# Designing a minibinder for a Pseudomonas DUF5625 protein

The surface this binder covers on its target, a DUF5625 domain-containing protein from Pseudomonas, takes in a helix, the loop after it and neighbouring strands. It mixes hydrophobic side chains with charged ones. The binder is a helical miniprotein of 88 residues.

Target sequence: MKGFPFTLCVLCITPCGGAVKAADAAPLSLKTSGAVAGLSVRIAQGDSYSVRIDYYYPPADLAARKTLWEGAGGVQDNGAPFNVNLRIYDVDDAVVIQDRRISHPTLSSWGDGVLHAELSEVHLPRGRYQITVERRGSAGAIADYRAGVSLVKSW

Starting binder: MSKPEEFKKKLDEFLEKAKTKGLSTKEKIKSLQKILKEVDDYLIENGLGPMDLKEAEKAPPGTLPGIIAEMRKLLREYKKELEEEEAQ

Folding the sequences together gives this model.
Amino acid sequence: MKGFPFTLCVLCITPCGGAVKAADAAPLSLKTSGAVAGLSVRIAQGDSYSVRIDYYYPPADLAARKTLWEGAGGVQDNGAPFNVNLRIYDVDDAVVIQDRRISHPTLSSWGDGVLHAELSEVHLPRGRYQITVERRGSAGAIADYRAGVSLVKSW
Amino acid sequence: MSKPEEFKKKLDEFLEKAKTKGLSTKEKIKSLQKILKEVDDYLIENGLGPMDLKEAEKAPPGTLPGIIAEMRKLLREYKKELEEEEAQ
């Protein structure tokens, strides 16, 4: 782990660790209220995981970064102008293990060309899970930006 | 004066003003959000990133994350207070 990226990204790590990586981030439309992103994942090693929205911008485009930051909600605690419903379904046991509404999710970490808003931190035992995020409301100034939902280990 | 000290000074001045001038809950929210906007601008301008509130709350007092966490907790308390006032 020789991470000069970690020196530049104080709060966000995208490790190539874990026994099974989550699938690529599921796209989440910011243009359409009611848009849904779904992840099907298999957890090989029980651990704490973070479900998050990822907002993308061209890495050299600092104006886009600023627009995303201001629209998705920095430390002003305004949050994004929308709400999300997060559902985590345990496929093996056929039970919903989390069903939450997150109002105005706010940014929590970042990486190269991406800002993240953590929706939930959750312990996931070994098994199969379906994670869905439904977004409701206008995205305002950030509606035309690419976004996704991802699952990463929390450390 | 360092940036964390400048922001702490602004927070302390806000708290004194809110106490002595009897600011409404809406005025408290707006004033505190203005300070936090300056913090956001500072973070953006210096190529830093957003902060997780849970991690910021663990930071030592007087550090920038600690001061931000204090301000964000106050803001959330004022927003809750406003909701209660408007429900009455």

All structures and effects described here come from computer prediction, and none has been confirmed by experiment. Each variant is made from and compared with the baseline, the best design up to that point. Residues belong to the binder unless marked as the target's.

## Leu36Arg

Problem: What happens when Leu36Arg puts a charged side chain in helix 2?

Solution: The change is predicted to impair binding severely. Leu36 rests against target Val75 and Gln76. Arginine gains a salt bridge to target Asp77, but both it and Val39 lose touch with target Val75. The new charge pair apparently cannot repay the lost hydrophobic packing.

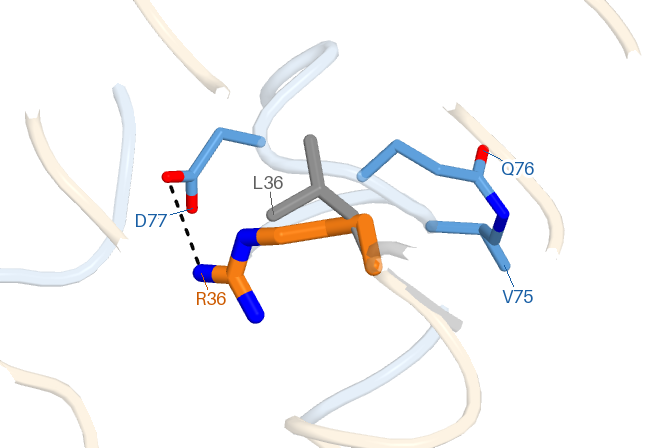
Leu36Arg beside target Val75, Gln76 and Asp77, with the old side chain gray, the new one orange and target residues blue. Throughout, dashed lines are the polar contacts of just the one model drawn; some don't hold up in repeat predictions, and the text doesn't count them.

## Met51Gln

Problem: How does Met51Gln, in the loop after helix 2, fare?

Solution: It is expected to hurt badly. Met51 only grazes target Leu107 and Ser108, yet the glutamine variant cannot be placed reliably on the target. Such light contacts do not explain so large an effect.

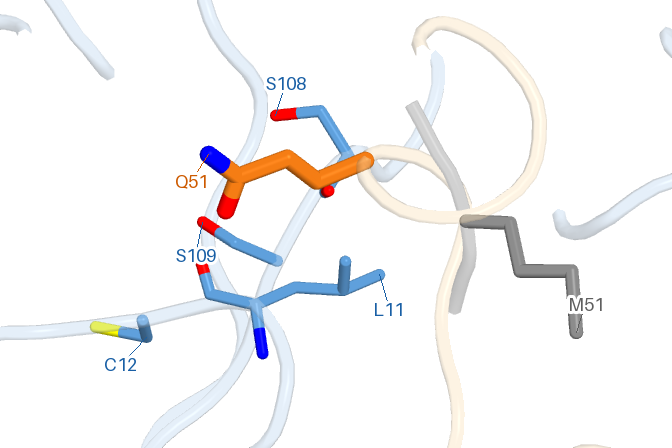
Met51Gln with target Leu11, Cys12, Ser108 and Ser109.

## Ile68Arg

Problem: What does Ile68Arg do in helix 4?

Solution: This variant is predicted to be very damaging. Ile68 lies against target Val75, and with arginine no dependable binding arrangement emerges. A long, charged side chain is probably a poor partner for that small hydrophobic group.

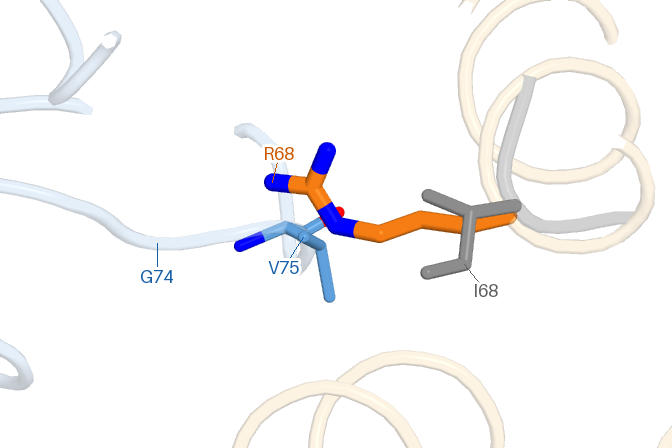
Ile68Arg near target Gly74 and Val75.

## Ile44Gln and Lys54Tyr

Problem: What follows from pairing Ile44Gln in helix 2 with Lys54Tyr in helix 3?

Solution: Together they are predicted to impair binding greatly, leaving the binder's placement uncertain. In the baseline, Ile44 sits against target Lys66 and Trp69, while Lys54 forms salt bridges with target Glu118 and Glu121. The variant gives up both a hydrophobic side chain and a complementary charge, so either loss could be responsible.

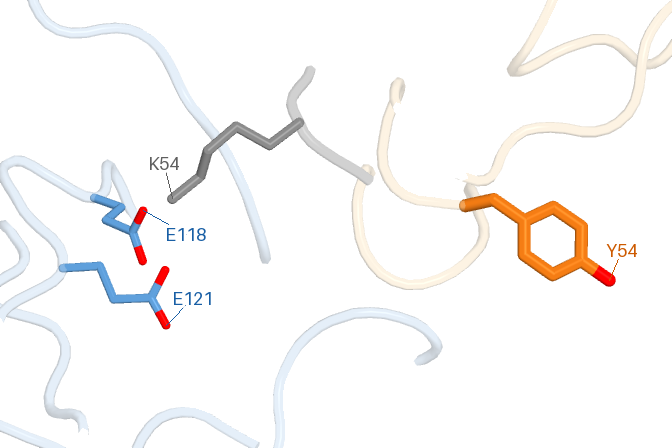
Lys54Tyr with target Glu118 and Glu121.

## Asp52Asn

Problem: How does the design respond when Asp52Asn turns a loop acid into an amide?

Solution: The change is predicted to improve binding, and it joins the baseline. Asp52 makes a backbone hydrogen bond with target Ser108 but holds a negative charge near target Glu118. Asn52 instead leans on target Ser109, and the Gly49 backbone gains a hydrogen bond to target Trp110. Relief of charge repulsion is a likely reason, although several nearby contacts also rearrange.

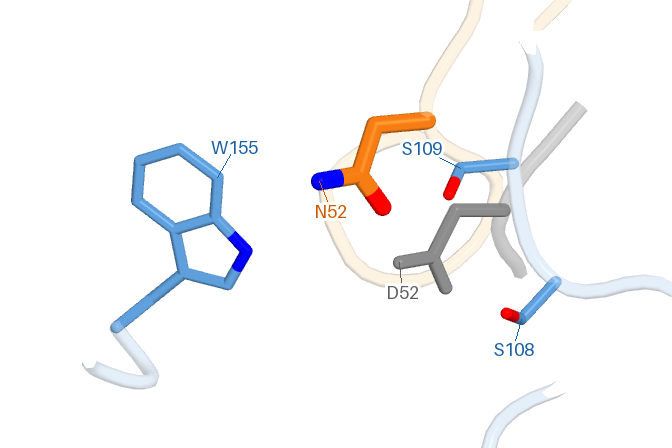
Asp52Asn among target Ser108, Ser109 and Trp155.

## Lys37Ser

Problem: What comes of shortening a helix 2 side chain with Lys37Ser?

Solution: It is expected to hurt considerably. Lys37 lies along target Gln76, which serine hardly reaches. The binder shifts, and Ile44 loses its contacts with target Arg65 and Glu70. Lysine's length may help hold the helix in position.

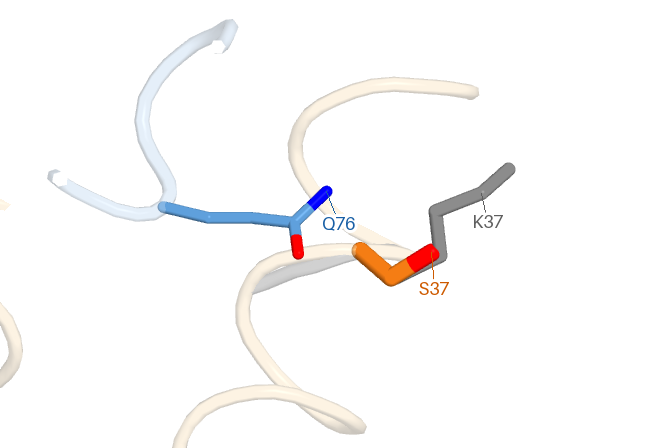
Lys37Ser next to target Gln76.

## Met51Leu and Lys54Phe

Problem: How do Met51Leu in the loop and Lys54Phe in helix 3 work together?

Solution: The pair is predicted to be highly damaging and yields no trustworthy model of the complex. In this baseline, Met51 meets target Trp110 through packing and a backbone hydrogen bond. Lys54 pairs with target Glu118 and Glu121 and hydrogen-bonds to target Ser154. Phenylalanine cannot supply those polar interactions, though the branched leucine may also fit poorly.

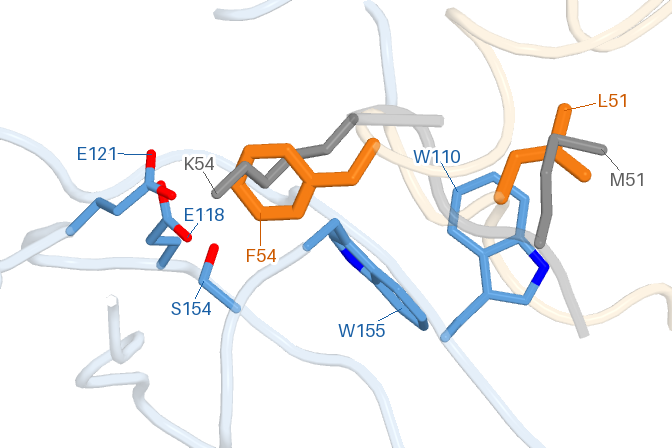
Met51Leu and Lys54Phe with target Trp110, Glu118, Glu121, Ser154 and Trp155.

## Glu38Asp and Asn46Ile

Problem: What is the effect of Glu38Asp with Asn46Ile, both in helix 2?

Solution: They are predicted to be tolerated, and the baseline stays as it is. Neither position holds a lasting contact with the target before or after. The binder shifts, with Leu36 regaining target Val75 as Ile44 leaves target Glu70, and such trades seem to cancel.

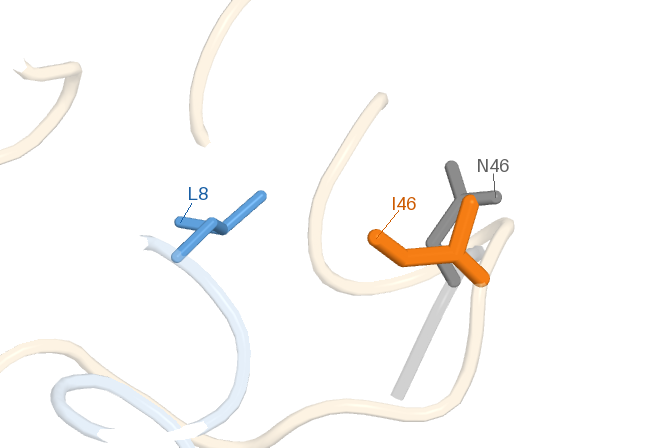
Asn46Ile with target Leu8.

## Lys79Ala

Problem: What happens when Lys79Ala trims a side chain in helix 4?

Solution: The change is expected to make little difference and is not kept. Alanine gives up the hydrogen bond from Lys79 to the backbone of target Asp77. That bond seems to be worth little here, perhaps because water can replace it.

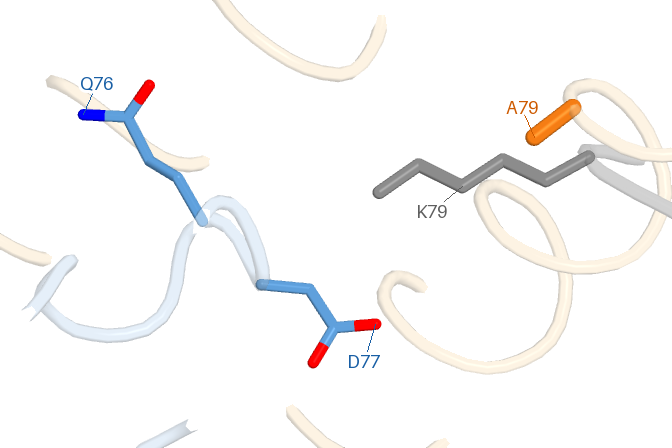
Lys79Ala near target Gln76 and Asp77.

## Asn46His and Gly62Thr

Problem: How does Asn46His in helix 2 fare alongside Gly62Thr in the loop before helix 4?

Solution: This combination is predicted to be advantageous, and both changes are carried forward. Neither position steadily touches the target in either design. Elsewhere, Leu36 gains packing with target Val75, and Leu48 with target Arg65 and Trp69. An indirect effect on the binder's shape is plausible, but it cannot be assigned to one change.

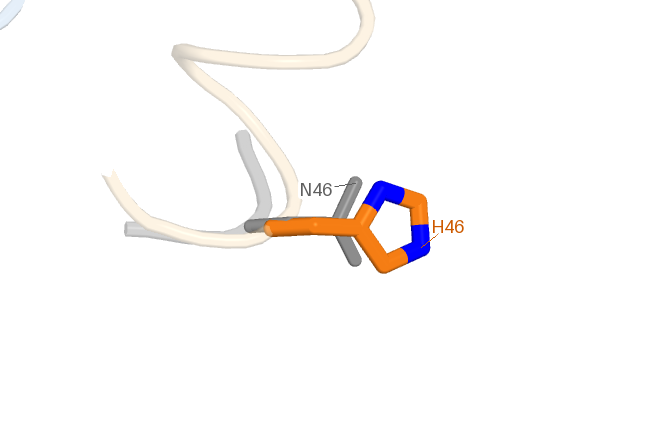
Asn46His, with no target residue near enough to be drawn.

## Leu75Ala

Problem: What does Leu75Ala, in the binder's helix 4, do?

Solution: It is predicted to impair binding. Leucine only brushes target Gln76 and Asp77, and alanine makes no lasting contact. Leu36 also loses target Val75, and Arg76 loses a hydrogen bond to target Thr106. The leucine's bulk may support neighbouring interface residues.

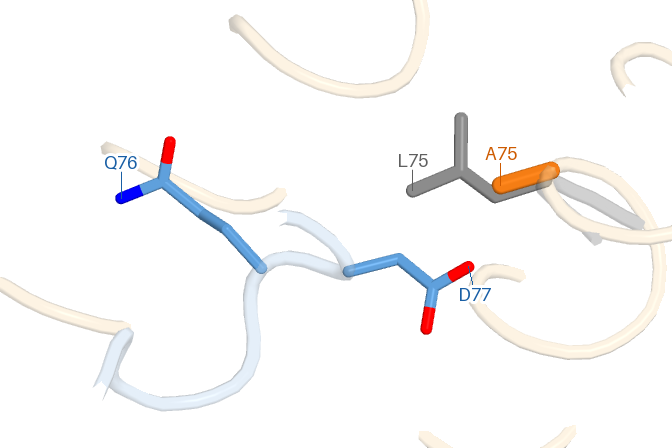
Leu75Ala beside target Gln76 and Asp77.

## Arg72His and Arg76Gln

Problem: What results when Arg72His and Arg76Gln replace two arginines in helix 4?

Solution: The pair is expected to hurt greatly. Both arginines form salt bridges with target Asp77. Arg72 also hydrogen-bonds to the backbone of target Leu107, and Arg76 to target Thr106. His72 makes a hydrogen bond to target Asp77, but Gln76 has no stable partner and the binder shifts. The shorter, largely neutral replacements probably lack the charge and reach this region favors.

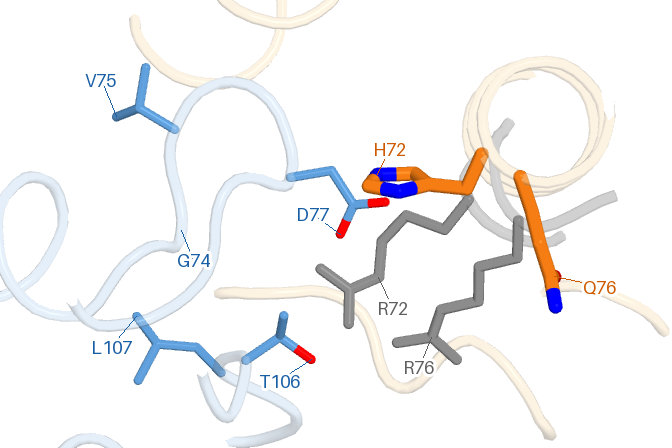
Arg72His and Arg76Gln with target Gly74, Val75, Asp77, Thr106 and Leu107.

## Pro50Ser and Glu55Lys

Problem: How does the design respond to Pro50Ser in the loop with Glu55Lys in helix 3?

Solution: They are expected to help, and both enter the baseline. Pro50 rests on target Gly111, whereas serine only skims target Trp110, Gly111 and Asp112. Position 55 grazes target Trp155 either way. Farther off, Gln33 moves its hydrogen bond from target Asn78 to target Asp77, and Asp40 gains packing with target Val75. A freer loop or a more positive charge facing an acidic surface could contribute, but this variant does not separate them.

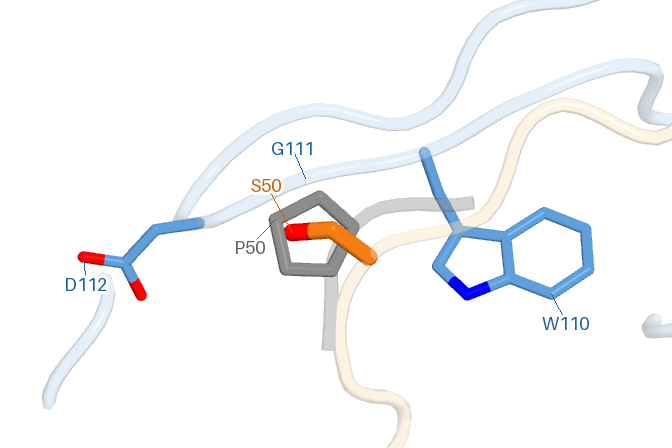
Pro50Ser alongside target Trp110, Gly111 and Asp112.

## Leu36Val and Leu43Phe

Problem: What happens when Leu36Val and Leu43Phe resize two hydrophobic residues in helix 2?

Solution: The variant is predicted to be severely damaging. Val36 still meets target Val75 and Gln76, and Phe43 keeps target Trp69 while adding target Trp110. These contacts do not explain the result. Gln33 does lose target Asp77, and Arg72 its bond to target Thr106, so the new shapes may disturb the fit elsewhere.

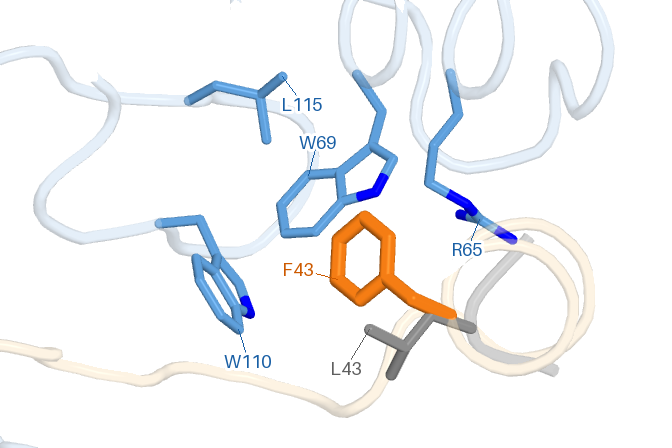
Leu43Phe among target Arg65, Trp69, Trp110 and Leu115.

## Leu43Tyr and Ile44Lys

Problem: What do the adjacent helix 2 changes Leu43Tyr and Ile44Lys do?

Solution: They are predicted to impair binding. Tyr43 reaches target Trp110 as well as Trp69, and Lys44 gains a salt bridge to target Glu70 while losing target Lys66. Meanwhile, Leu48 loses its contacts with both target tryptophans. The larger, more polar pair may unsettle a hydrophobic patch better served by the original residues.

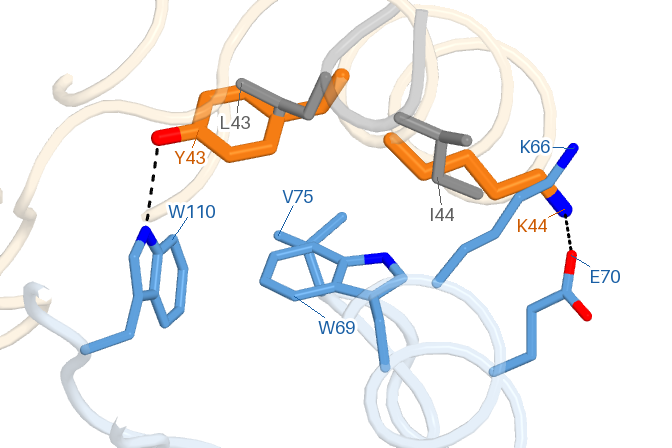
Leu43Tyr and Ile44Lys with target Lys66, Trp69, Glu70, Val75 and Trp110.

## Gln33Met and Lys54Val

Problem: How does Gln33Met in helix 2 fare with Lys54Val in helix 3?

Solution: This pair is expected to hurt. Methionine gives up the hydrogen bond from Gln33 to target Asp77, and valine forfeits the salt bridges to target Glu118 and Glu121. Both newcomers make only faint contact, so there seems to be little packing to offset either polar loss.

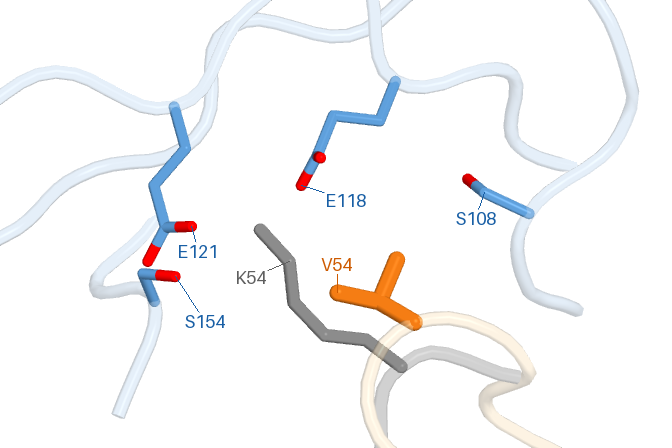
Lys54Val near target Ser108, Glu118, Glu121 and Ser154.

## Leu43Gln and Ile44Val

Problem: What comes of combining Leu43Gln and Ile44Val in helix 2?

Solution: The combination is predicted to be damaging. Leu43 sits against target Trp69, which glutamine merely brushes. Val44 keeps target Lys66 and Trp69 and gains a backbone hydrogen bond to target Arg65, but no longer reaches target Glu70. Gln33 also loses target Asp77. Thinner hydrophobic cover over the target helix is a reasonable explanation.

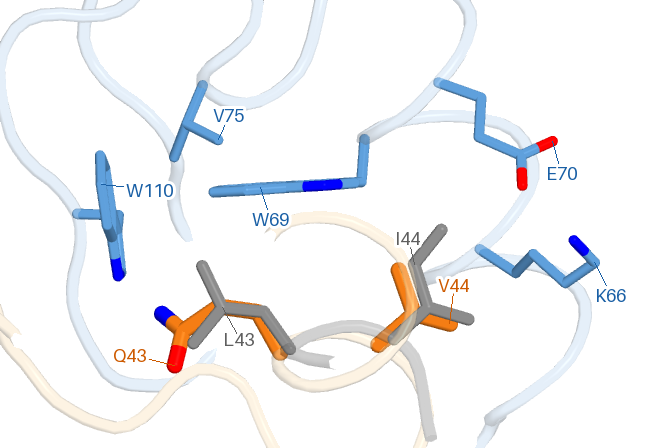
Leu43Gln and Ile44Val with target Lys66, Trp69, Glu70, Val75 and Trp110.

## Glu38Asp and Ser50Pro

Problem: What happens with Glu38Asp in helix 2 and Ser50Pro in the loop?

Solution: The variant is predicted to impair binding. Position 38 still has no lasting target contact. Proline recovers its packing with target Gly111, but Gln33 swings back from target Asp77 to target Asn78, and Asp40 loses its packing with target Val75. Because Glu38Asp is tolerated alongside Asn46Ile, proline is the likelier cause, though it is never tested alone.

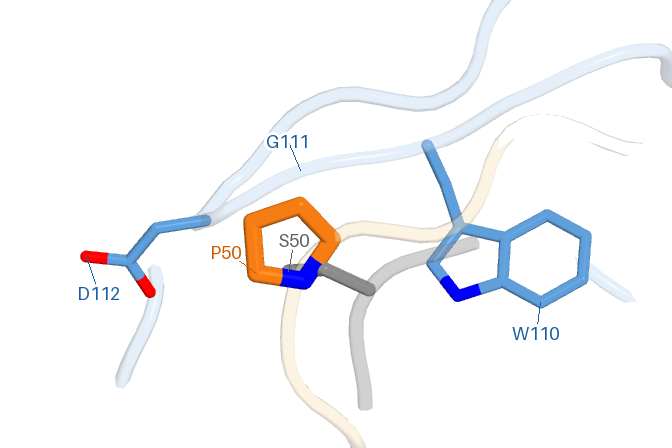
Ser50Pro beside target Trp110, Gly111 and Asp112.

## The resulting design

The best design carries Asn46His, Pro50Ser, Asp52Asn, Glu55Lys and Gly62Thr. Together these changes are predicted to improve binding greatly over the start, and the interface is modelled with confidence.

Final binder: MSKPEEFKKKLDEFLEKAKTKGLSTKEKIKSLQKILKEVDDYLIEHGLGSMNLKKAEKAPPTTLPGIIAEMRKLLREYKKELEEEEAQ

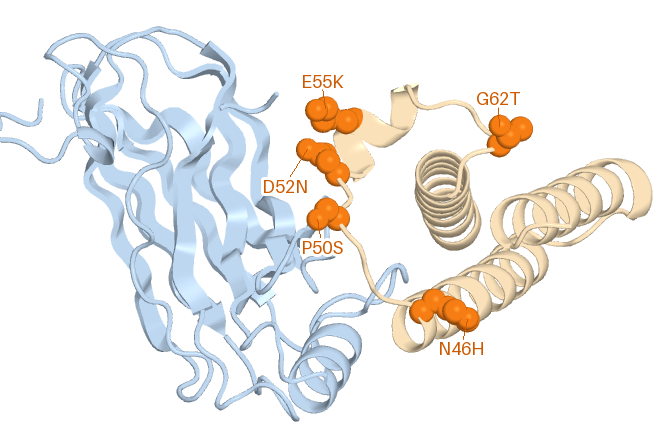
The whole final complex, with the target pale blue, the binder pale orange and side chains that differ from the start as orange spheres.

## What this target wants from a binder

The predictions favor aliphatic side chains over the target's helix and the loop after it: Leu36 and Ile68 against target Val75, and Leu43 and Ile44 against target Trp69. Asp40, never varied, hydrogen-bonds to both of those target residues. The long Lys37 beside target Gln76 and the bulky Leu75 beside target Asp77 are preferred to small replacements.

Around the target's acids, they favor positive or polar partners. Lys54 pairs with target Glu118 and Glu121, Gln33 bonds to target Asp77, and Arg72 and Arg76, tested only together, are best retained. Lys79 appears dispensable in the baseline where it is tested.

Along the target strand, Met51 and Leu53 make backbone hydrogen bonds to target Trp110 and Ser108. Here the predictions favor methionine at 51, neutral asparagine at 52 and probably serine over proline at 50. They argue against an acid near target Glu118, arginine in place of the aliphatic residues on target Val75, and combinations that remove Lys54 or replace Leu43, even when a new contact appears.